The target is a bacterial HicB family antitoxin from a type II toxin-antitoxin system.

Target sequence: MSHAPDEPEAIRDLAYYEAVPYLLVIESVERGGEWLRRAEYPELAGCAAEAHSAVEAMEKLEQERLRLLRQLWDRGAPIPVPRPPLSSAVAR

Starting nanobody, numbered sequentially along its chain: QVQLVESGGGSVQAGGSLRLSCAASGSDFRPRIMGWYRQAPGKQRELVAAIFTPTYKFYADFVKGRFTISRDNAKNTVYLQMNSLKPEDTAVYYCKALTGDYSGDGGVYSYWGQGTQVTVSS

Here is the predicted structure of the unmutated complex.
Amino acid sequence: MSHAPDEPEAIRDLAYYEAVPYLLVIESVERGGEWLRRAEYPELAGCAAEAHSAVEAMEKLEQERLRLLRQLWDRGAPIPVPRPPLSSAVAR
Amino acid sequence: QVQLVESGGGSVQAGGSLRLSCAASGSDFRPRIMGWYRQAPGKQRELVAAIFTPTYKFYADFVKGRFTISRDNAKNTVYLQMNSLKPEDTAVYYCKALTGDYSGDGGVYSYWGQGTQVTVSS
């Protein structure tokens, strides 16, 4: 006896998107005479946070990421899933 | 819920080494940021080192290459290798984990360990 045919594509739930390894960008920005750290997921439009330290900015960014993913999920909006970068594919 | 258990603290002479460990309980617990903070008596708790998945590491300026943070994702454990210890490193060292909550409320939670004492004698 053979197994049933392969299932169609797996159902994606919110937990799937919460585990996606979005690209993290961290930079320094100057605001009102102070240097801050800005952390961002460019693949999620508007997903960024700033703080006086990089770790604090990343902690705020994680809160913003989950808030945004929940918002997109609840609205039924498309949630980006990143593709491998072209330089990775060429460099193999 | 999640529990963080620190170990590896103790007393050591200046110049010595200690390795701190912090194990996180829970099969679905996959923190995106783990780190070490310290607090000396009468002082504010301060960041020592943090590790952000997959490879980003951050160290406070006072570490100056003396400490190395690392992580074993299979064991949900973060380590702090502390070399060239100085008396001013004397403090309670706390493990912190920041995670997204897969339980369905969508929150981001910080979890702290109970702390492990490090005492460096001159």

All structures and binding outcomes here are computed predictions, not measurements.

Round 1: what do p.Lys96Ser, p.Tyr102His and p.Val108Phe do to the binder's CDR3 loop? Lys96 forms a salt bridge with target Glu59, Tyr102 rests against target Glu18, and Val108 meets target Gln63 and Leu66.

Result: The calculation disfavors them, so the starting design remains the baseline, the best design so far. The variant has no reliable pose, though losing the charge pair is one plausible cost.

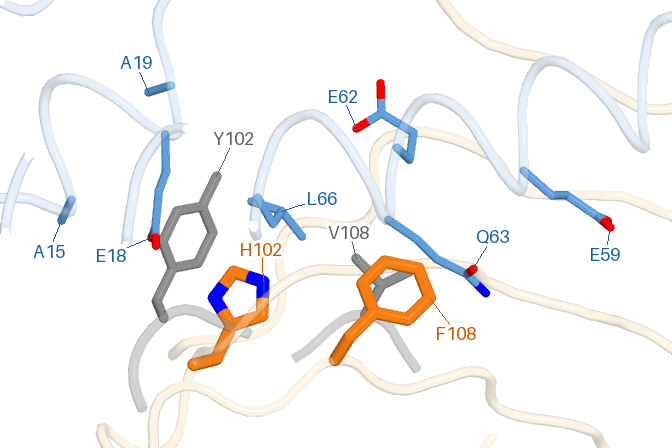
Substitutions p.Val108Phe and p.Tyr102His with target Glu18, Gln63 and Leu66; old side chains are gray, new ones orange and target residues blue. These views use one predicted model apiece and draw its polar contacts as dashes; the discussion ignores those that don't recur across predictions.

Round 2: how does p.Phe52Ala in CDR2 fare alongside p.Asp101Ser, p.Asp105Trp and p.Gly106Leu in CDR3? Phe52 lies against target Leu24, Met58 and Glu62. Asp101 has no lasting contact, Asp105 grazes target Arg70, and Gly106 grazes target Leu66 and Arg70.

Result: This set is disfavored. The binder cannot be placed confidently, so contacts offer no explanation.

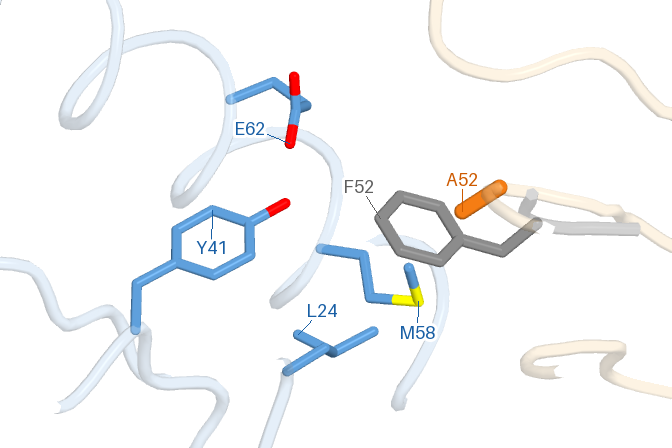
Substitution p.Phe52Ala with target Leu24, Met58 and Glu62.

Round 3: what about p.Arg32Leu, p.Phe52Val, p.Leu98His and p.Asp101Arg? In CDR1, Arg32 hydrogen-bonds to target Tyr41 and pairs with target Glu62, but sits near the similarly charged target Arg65. Phe52 also touches that glutamate, CDR3's Leu98 meets target Glu59 and Glu62, and Asp101 is free.

Result: The calculation disfavors the combination. With its pose uncertain, no single substitution can be blamed.

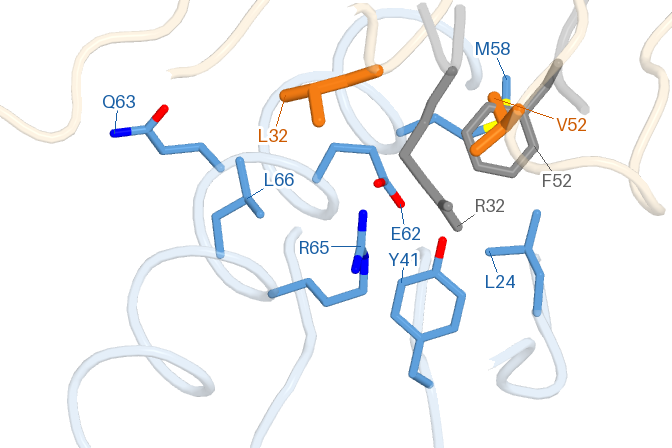
Substitutions p.Arg32Leu and p.Phe52Val with target Leu24, Tyr41, Glu62 and Arg65.

Round 4: what follows from p.Ile33Lys, p.Gly100Thr and p.Gly107Val? Ile33 in CDR1 sits against target Met58 and Glu59, while both CDR3 glycines brush target Leu66.

Result: The variant is disfavored. No dependable pose emerges, but a charged lysine may suit the methionine's greasy surface poorly.

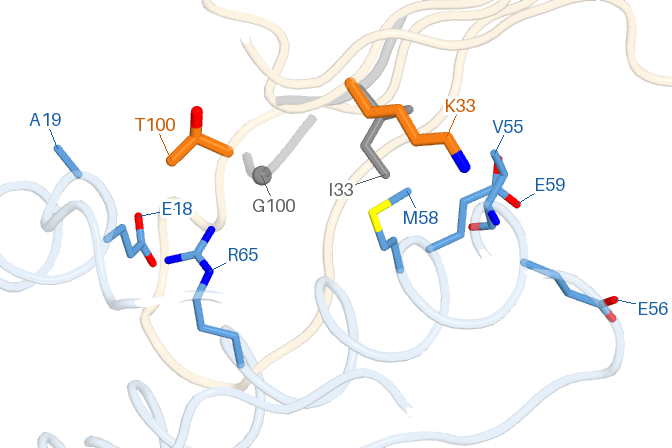
Substitutions p.Ile33Lys and p.Gly100Thr, laid onto the earlier pose, with target Glu18, Met58 and Glu59.

Round 5: how do the bulky p.Phe52Trp and p.Gly106Trp fare with p.Asp105Val? Phe52 covers target Leu24, Met58 and Glu62, while both CDR3 residues skim target Arg70.

Result: They are disfavored by the calculation. Two tryptophans might crowd the interface, although the pose is too uncertain to tell.

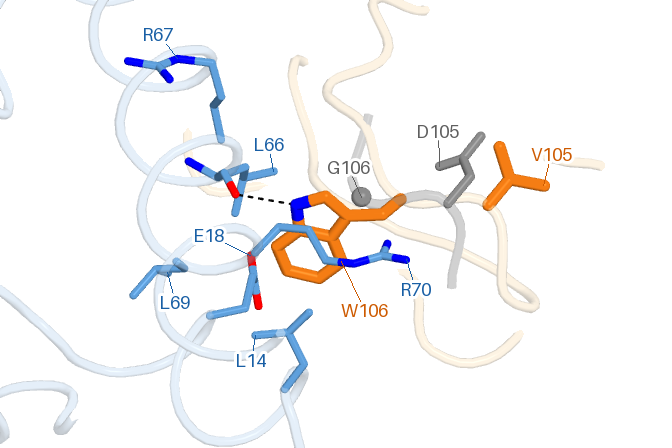
Substitutions p.Gly106Trp and p.Asp105Val with target Leu66 and Arg70.

Round 6: what happens with p.Arg32Pro, p.Gly100Glu and p.Asp101Gln? Arg32 bonds to target Tyr41 and Glu62, Gly100 brushes target Leu66, and Asp101 has no steady partner.

Result: The calculation disfavors this trio, which lacks a trustworthy pose. Proline could strain CDR1, and glutamate could be repelled by the acidic target surface.

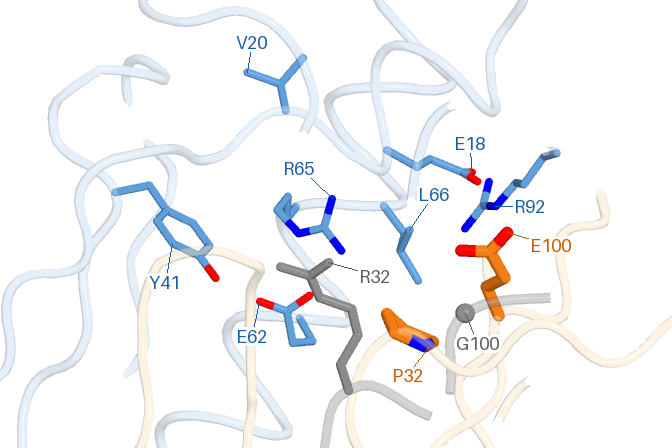
Substitutions p.Arg32Pro and p.Gly100Glu with target Glu18, Tyr41, Glu62 and Leu66.

Round 7: what comes of p.Arg32Leu, p.Thr53Ser, p.Pro54Asn and p.Gly100Leu? Arg32 holds target Tyr41 and Glu62, and Gly100 just reaches target Leu66. Neither CDR2 residue, Thr53 or Pro54, makes a lasting contact.

Result: The calculation strongly favors the set, and all four enter the baseline. Leu32 lies against target Glu62, giving up arginine's polar bonds but also its like-charge encounter with target Arg65. Leu100 spans target Glu18 and Leu66, while Ser53 and Asn54 stay free. Elsewhere, Arg30 meets target Ala19, Tyr102 hydrogen-bonds to target Glu18, and the Gly106 backbone bonds to target Arg70.

Filling the space beside glycine and relieving repulsion may both help. Yet p.Arg32Leu also appears in disfavored round 3, so its companions matter.

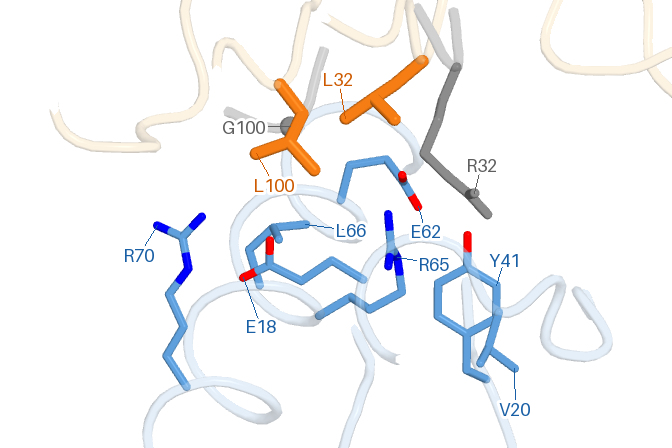
Substitutions p.Arg32Leu and p.Gly100Leu with target Glu18, Glu62, Arg65 and Leu66.

Round 8: how does this baseline respond to p.Phe58Val, p.Leu98Phe and p.Gly107Lys? Phe58 in CDR2 covers target Ile26, Ala54, Val55 and Met58. Leu98 meets target Glu59 and Glu62, and Gly107 grazes target Arg70.

Result: All three carry forward, favored as a group. The pose shifts, with Val58 touching target Val55, Phe98 lying on target Glu59 and Gln63, and Lys107 finding no steady partner. Gly106 loses its bond to target Arg70, and Val108 loosens from target Leu66. These contacts do not readily explain the gain, though moving bulk from CDR2 to CDR3 may seat the binder better along the target helix.

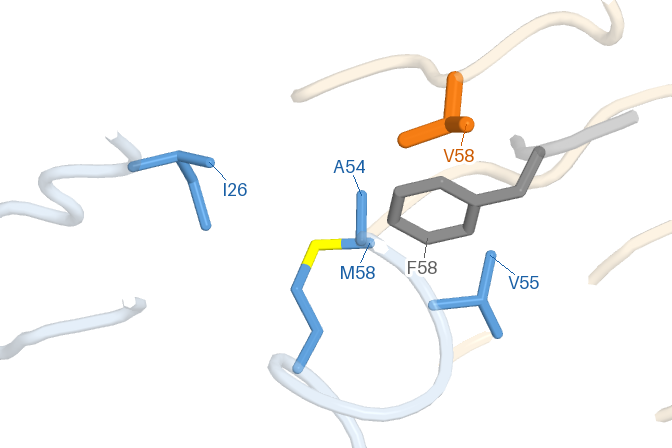
Substitution p.Phe58Val with target Ile26, Ala54, Val55 and Met58.

Round 9: what is the effect of p.Asp28Asn, p.Phe52Asn and p.Val108Ala? Asp28 in CDR1 shares a backbone hydrogen bond with target Ala91. Phe52 presses on target Leu24, Met58 and Glu62, and Val108 skims target Leu66.

Result: The variant is favored by the calculation and becomes the baseline. Asn28 has no stable contact and Asn52 only brushes target Leu24 and Met58, but the Ala108 backbone hydrogen-bonds to target Gln63. Ile33 and Phe98 now reach target Glu62, and Asn54 meets target Pro21, while Tyr102 loses its bond to target Glu18. Smaller side chains may let their neighbors settle closer.

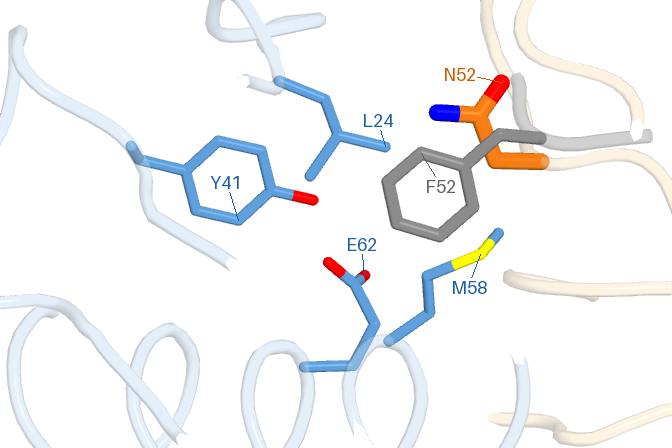
Substitution p.Phe52Asn with target Leu24, Met58 and Glu62.

Round 10: where do p.Arg30Lys, p.Lys57Gln and p.Val58Leu lead? Arg30 in CDR1 rests on target Ala19. In CDR2, Lys57 is free and Val58 touches target Ala54 and Val55.

Result: They are strongly disfavored. Lys30 forms a salt bridge with target Glu18, Leu58 adds target Met58, and Leu32 reaches target Leu66. However, the pose moves, separating Phe98, Leu100 and Tyr102 from target Glu62, Glu18 and Ala15, respectively. The lost CDR3 packing probably outweighs the new charge pair.

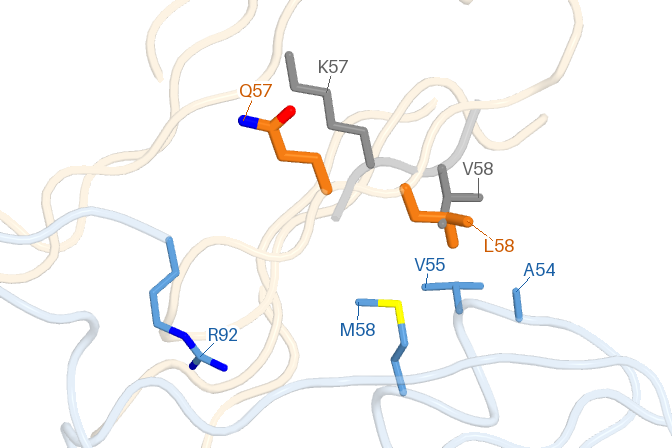
Substitutions p.Val58Leu and p.Lys57Gln with target Ala54, Val55 and Met58.

Round 11: what do p.Asn52Leu, p.Tyr56Phe, p.Phe98Leu and p.Lys107Asp change? Tyr56 in CDR2 covers target Leu24, Ile26 and Met58, a patch Asn52 skims. Phe98 spans target Glu59, Glu62 and Gln63, and Lys107 grazes target Gln63 and Leu66.

Result: The calculation disfavors them. Leu52 settles against target Leu24 and Glu62, Phe56 keeps tyrosine's contacts, and Ala50 gains target Val55. But Leu98 misses target Gln63, Asp107 has no partner, and Asn54 leaves target Pro21. Those losses, or an extra negative charge near an acidic helix, could be responsible.

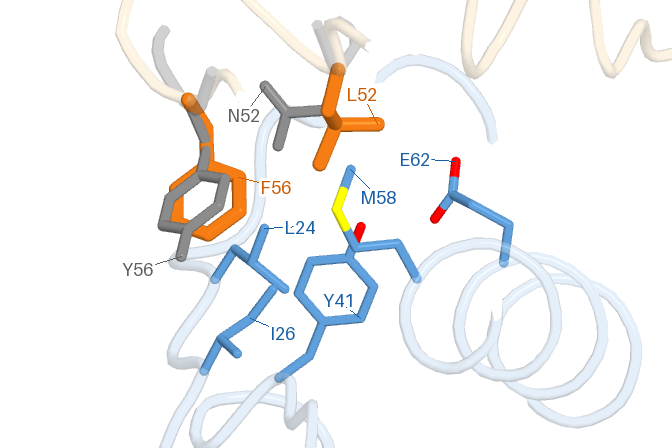
Substitutions p.Tyr56Phe and p.Asn52Leu with target Leu24, Ile26, Met58 and Glu62.

Round 12: how does CDR3 take p.Phe98Met, p.Tyr102Phe and p.Ala108Gln? Phe98 lies across target Glu59, Glu62 and Gln63, Tyr102 touches target Ala15, and Ala108 makes its backbone bond to target Gln63.

Result: This variant is strongly disfavored. In a shifted pose, Met98 retains only target Glu59, Phe102 comes away, and Gln108 touches target Gln63 without the hydrogen bond. Val58 gains target Met58, apparently too little to offset a looser CDR3.

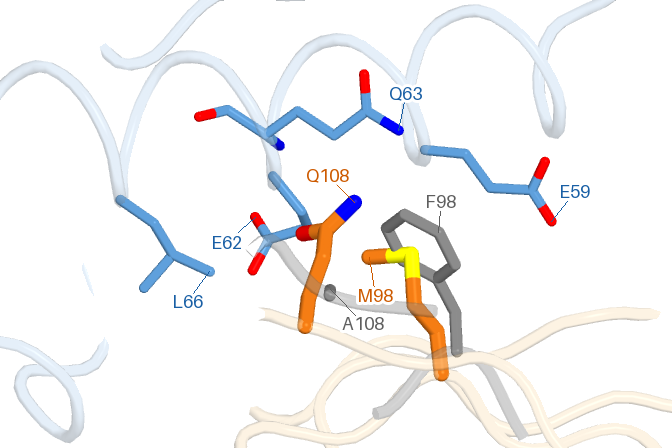
Substitutions p.Phe98Met and p.Ala108Gln with target Glu59, Glu62 and Gln63.

Round 13: what happens when side chains shrink through p.Leu32Gly, p.Tyr56Leu, p.Leu100Thr and p.Ser110Ala? Leu32 meets target Glu62, and Tyr56 covers target Leu24, Ile26 and Met58. In CDR3, Leu100 bridges target Glu18 and Leu66, and Ser110 brushes target Glu59.

Result: The calculation strongly disfavors the set. Gly32 hardly reaches its glutamate, Leu56 loses target Met58, Thr100 loses target Glu18, and Ala110 is free. Asn52 and Tyr102 gain packing against target Leu24 and Glu18, respectively, but Arg30 and Asn54 lose theirs. Thinner coverage across all three loops is the likely cost.

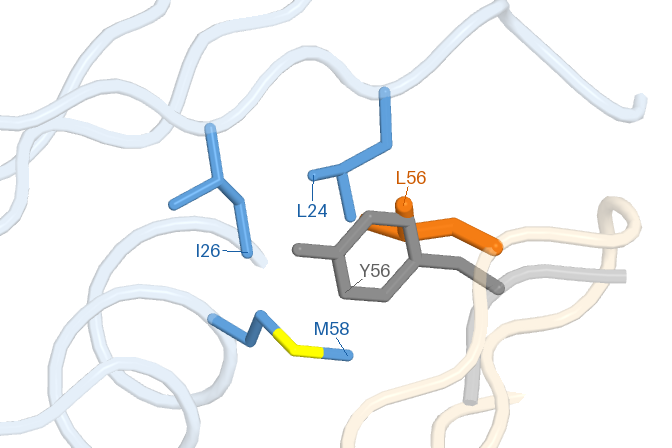
Substitution p.Tyr56Leu with target Leu24, Ile26 and Met58.

Round 14: how do p.Arg30Ile, p.Asn52Met, p.Asn54Asp and p.Lys107Thr fare? Arg30 touches target Ala19, and Asn54 touches target Pro21. Asn52 skims target Leu24 and Met58, as Lys107 does target Gln63 and Leu66.

Result: Together they are strongly disfavored. The binder shifts, Ile30 moves to target Val90, and Met52 lies against target Leu24, Met58 and Glu62, while Asp54 and Thr107 lack partners. Leu100 and Tyr102 add contacts, but Ile33 and Phe98 lose target Glu62, and Phe98 also loses target Gln63. Methionine may compete with these neighbors for the helix.

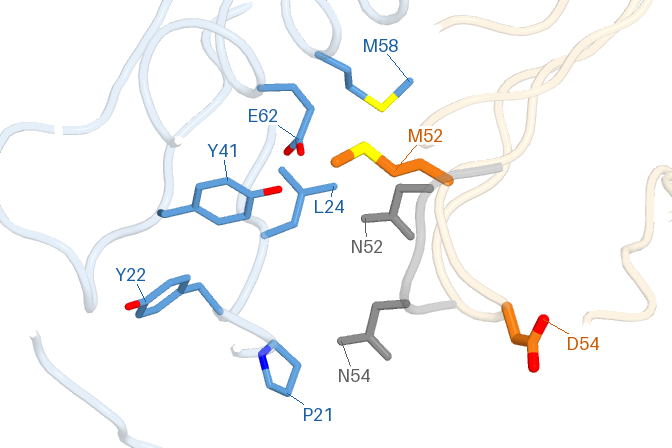
Substitutions p.Asn52Met and p.Asn54Asp with target Pro21, Leu24, Met58 and Glu62.

Round 15: what about p.Asn52Leu, p.Tyr56Asn, p.Leu100Ala and p.Gly106Ser? Tyr56 covers target Leu24, Ile26 and Met58, with Asn52 at the margin. Leu100 spans target Glu18 and Leu66, and Gly106 grazes the latter.

Result: The combination is strongly disfavored by the calculation. In the altered pose, Leu52 meets target Glu62, Asn56 hydrogen-bonds to the target Tyr22 backbone, and Ser106 brushes target Gln63. Ala100 loses contact, as do Arg30 and Val58. The new interactions, including a bond from Ser53 to target Arg65, seem a poor trade for the lost nonpolar packing.

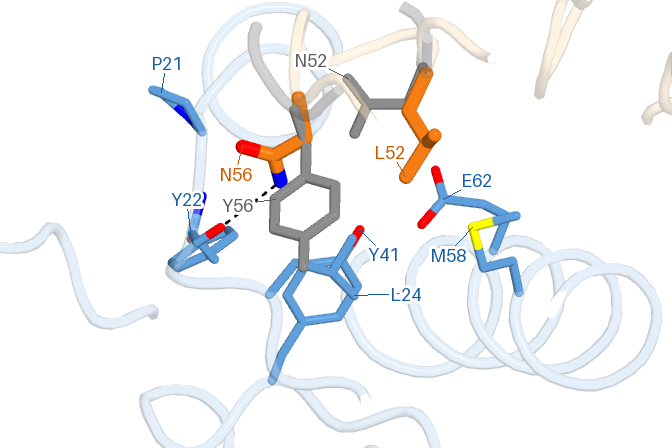
Substitutions p.Tyr56Asn and p.Asn52Leu, with the old binder laid onto the new pose, beside target Tyr22, Leu24 and Glu62.

Round 16: what follows from p.Ile33Leu, p.Phe98Leu and p.Ala108Met? Ile33 contacts target Met58, Glu59 and Glu62. Phe98 shares both glutamates and reaches target Gln63, to which the Ala108 backbone bonds.

Result: The calculation disfavors the trio. Leu33 loses target Glu62, and Leu98 loses target Gln63. Met108 spreads over target Glu62, Gln63 and Leu66 but gives up the backbone bond, and Val58 trades target Val55 for Met58. Although Asn54 and Tyr102 gain hydrogen bonds, the original fit along the helix appears to matter more.

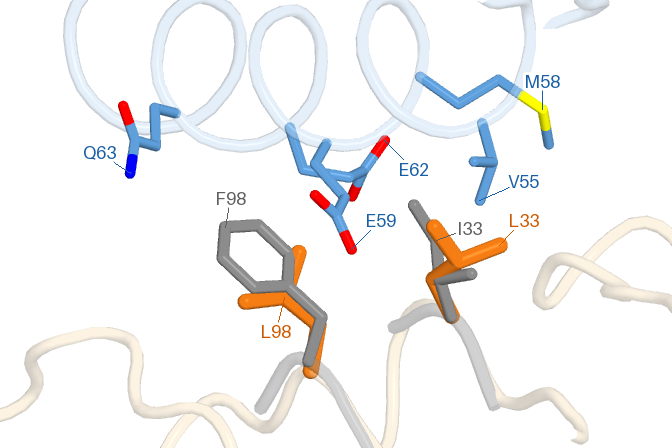
Substitutions p.Ile33Leu and p.Phe98Leu with target Met58, Glu59, Glu62 and Gln63.

Round 17: what comes of p.Arg30His, p.Asn52Phe and p.Tyr102Lys? Arg30 and Tyr102 rest on target Ala19 and Ala15, respectively, and Asn52 brushes target Leu24 and Met58.

Result: This set is strongly disfavored. Phe52 recovers its starting contacts in a shifted pose, His30 moves to target Val90, and the Lys102 and Gly104 backbones bond to target Arg70. Leu100 adds helix contacts, but Ile33 and Phe98 lose target Glu62, and Asn54 leaves target Pro21. The resemblance to round 14 suggests that replacing Arg30, enlarging residue 52, or both can unseat the binder.

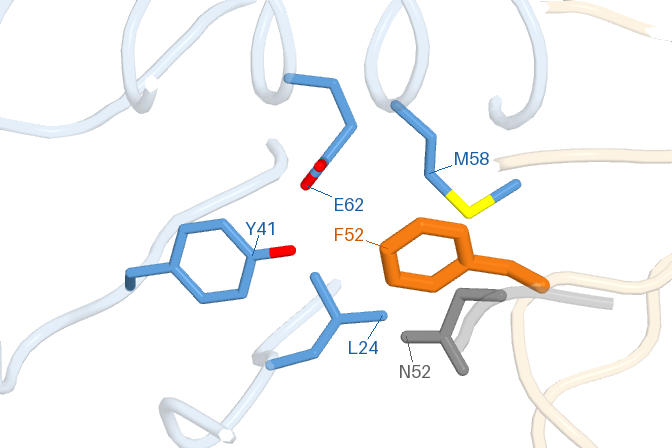
Substitution p.Asn52Phe with target Leu24, Met58 and Glu62.

The best design overall comes from round 9 and carries every substitution from rounds 7, 8 and 9. The calculation strongly favors it over the start, and its interface is confidently predicted.

Final nanobody: QVQLVESGGGSVQAGGSLRLSCAASGSNFRPLIMGWYRQAPGKQRELVAAINSNTYKVYADFVKGRFTISRDNAKNTVYLQMNSLKPEDTAVYYCKAFTLDYSGDGKAYSYWGQGTQVTVSS

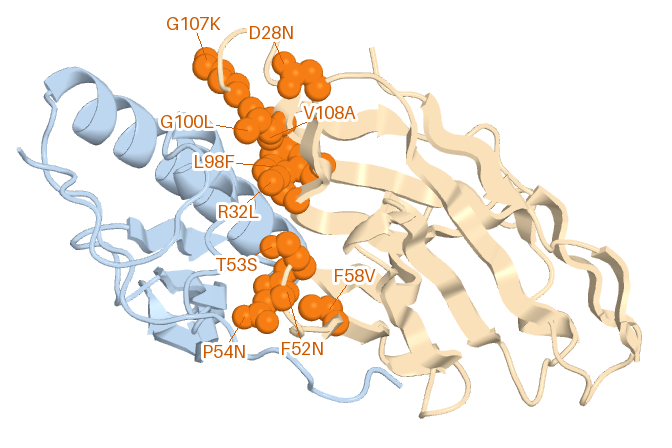
The final complex, with the target pale blue, the binder pale orange and side chains that differ from the start as orange spheres.

The predictions favor a binder that lays nonpolar side chains along the target helix from Ala54 to Leu66, even on its glutamates, whose carbon stems offer a packing surface. Binder Leu32, branched Ile33 and aromatic Phe98 surround target Glu62, while compact Val58 and framework Leu47 meet target Val55. Positive Lys96 pairs with target Glu59, and small Ala108 offers its backbone to target Gln63.

On the flanks, they favor aromatic Tyr56 over target Leu24, Ile26 and Met58, and a leucine at binder position 100 to span target Glu18 and Leu66. Binder Arg30, Asn54 and Tyr102 rest on target Ala19, Pro21 and Ala15, respectively.

In this arrangement, the predictions argue against large hydrophobic residues in place of binder Asn52, long side chains at 108, shrinking 56 or 100, and removing the ring at 98. Because substitutions always come in groups, each preference is an inference, but new contacts repeatedly fail to pay when they cost the existing fit.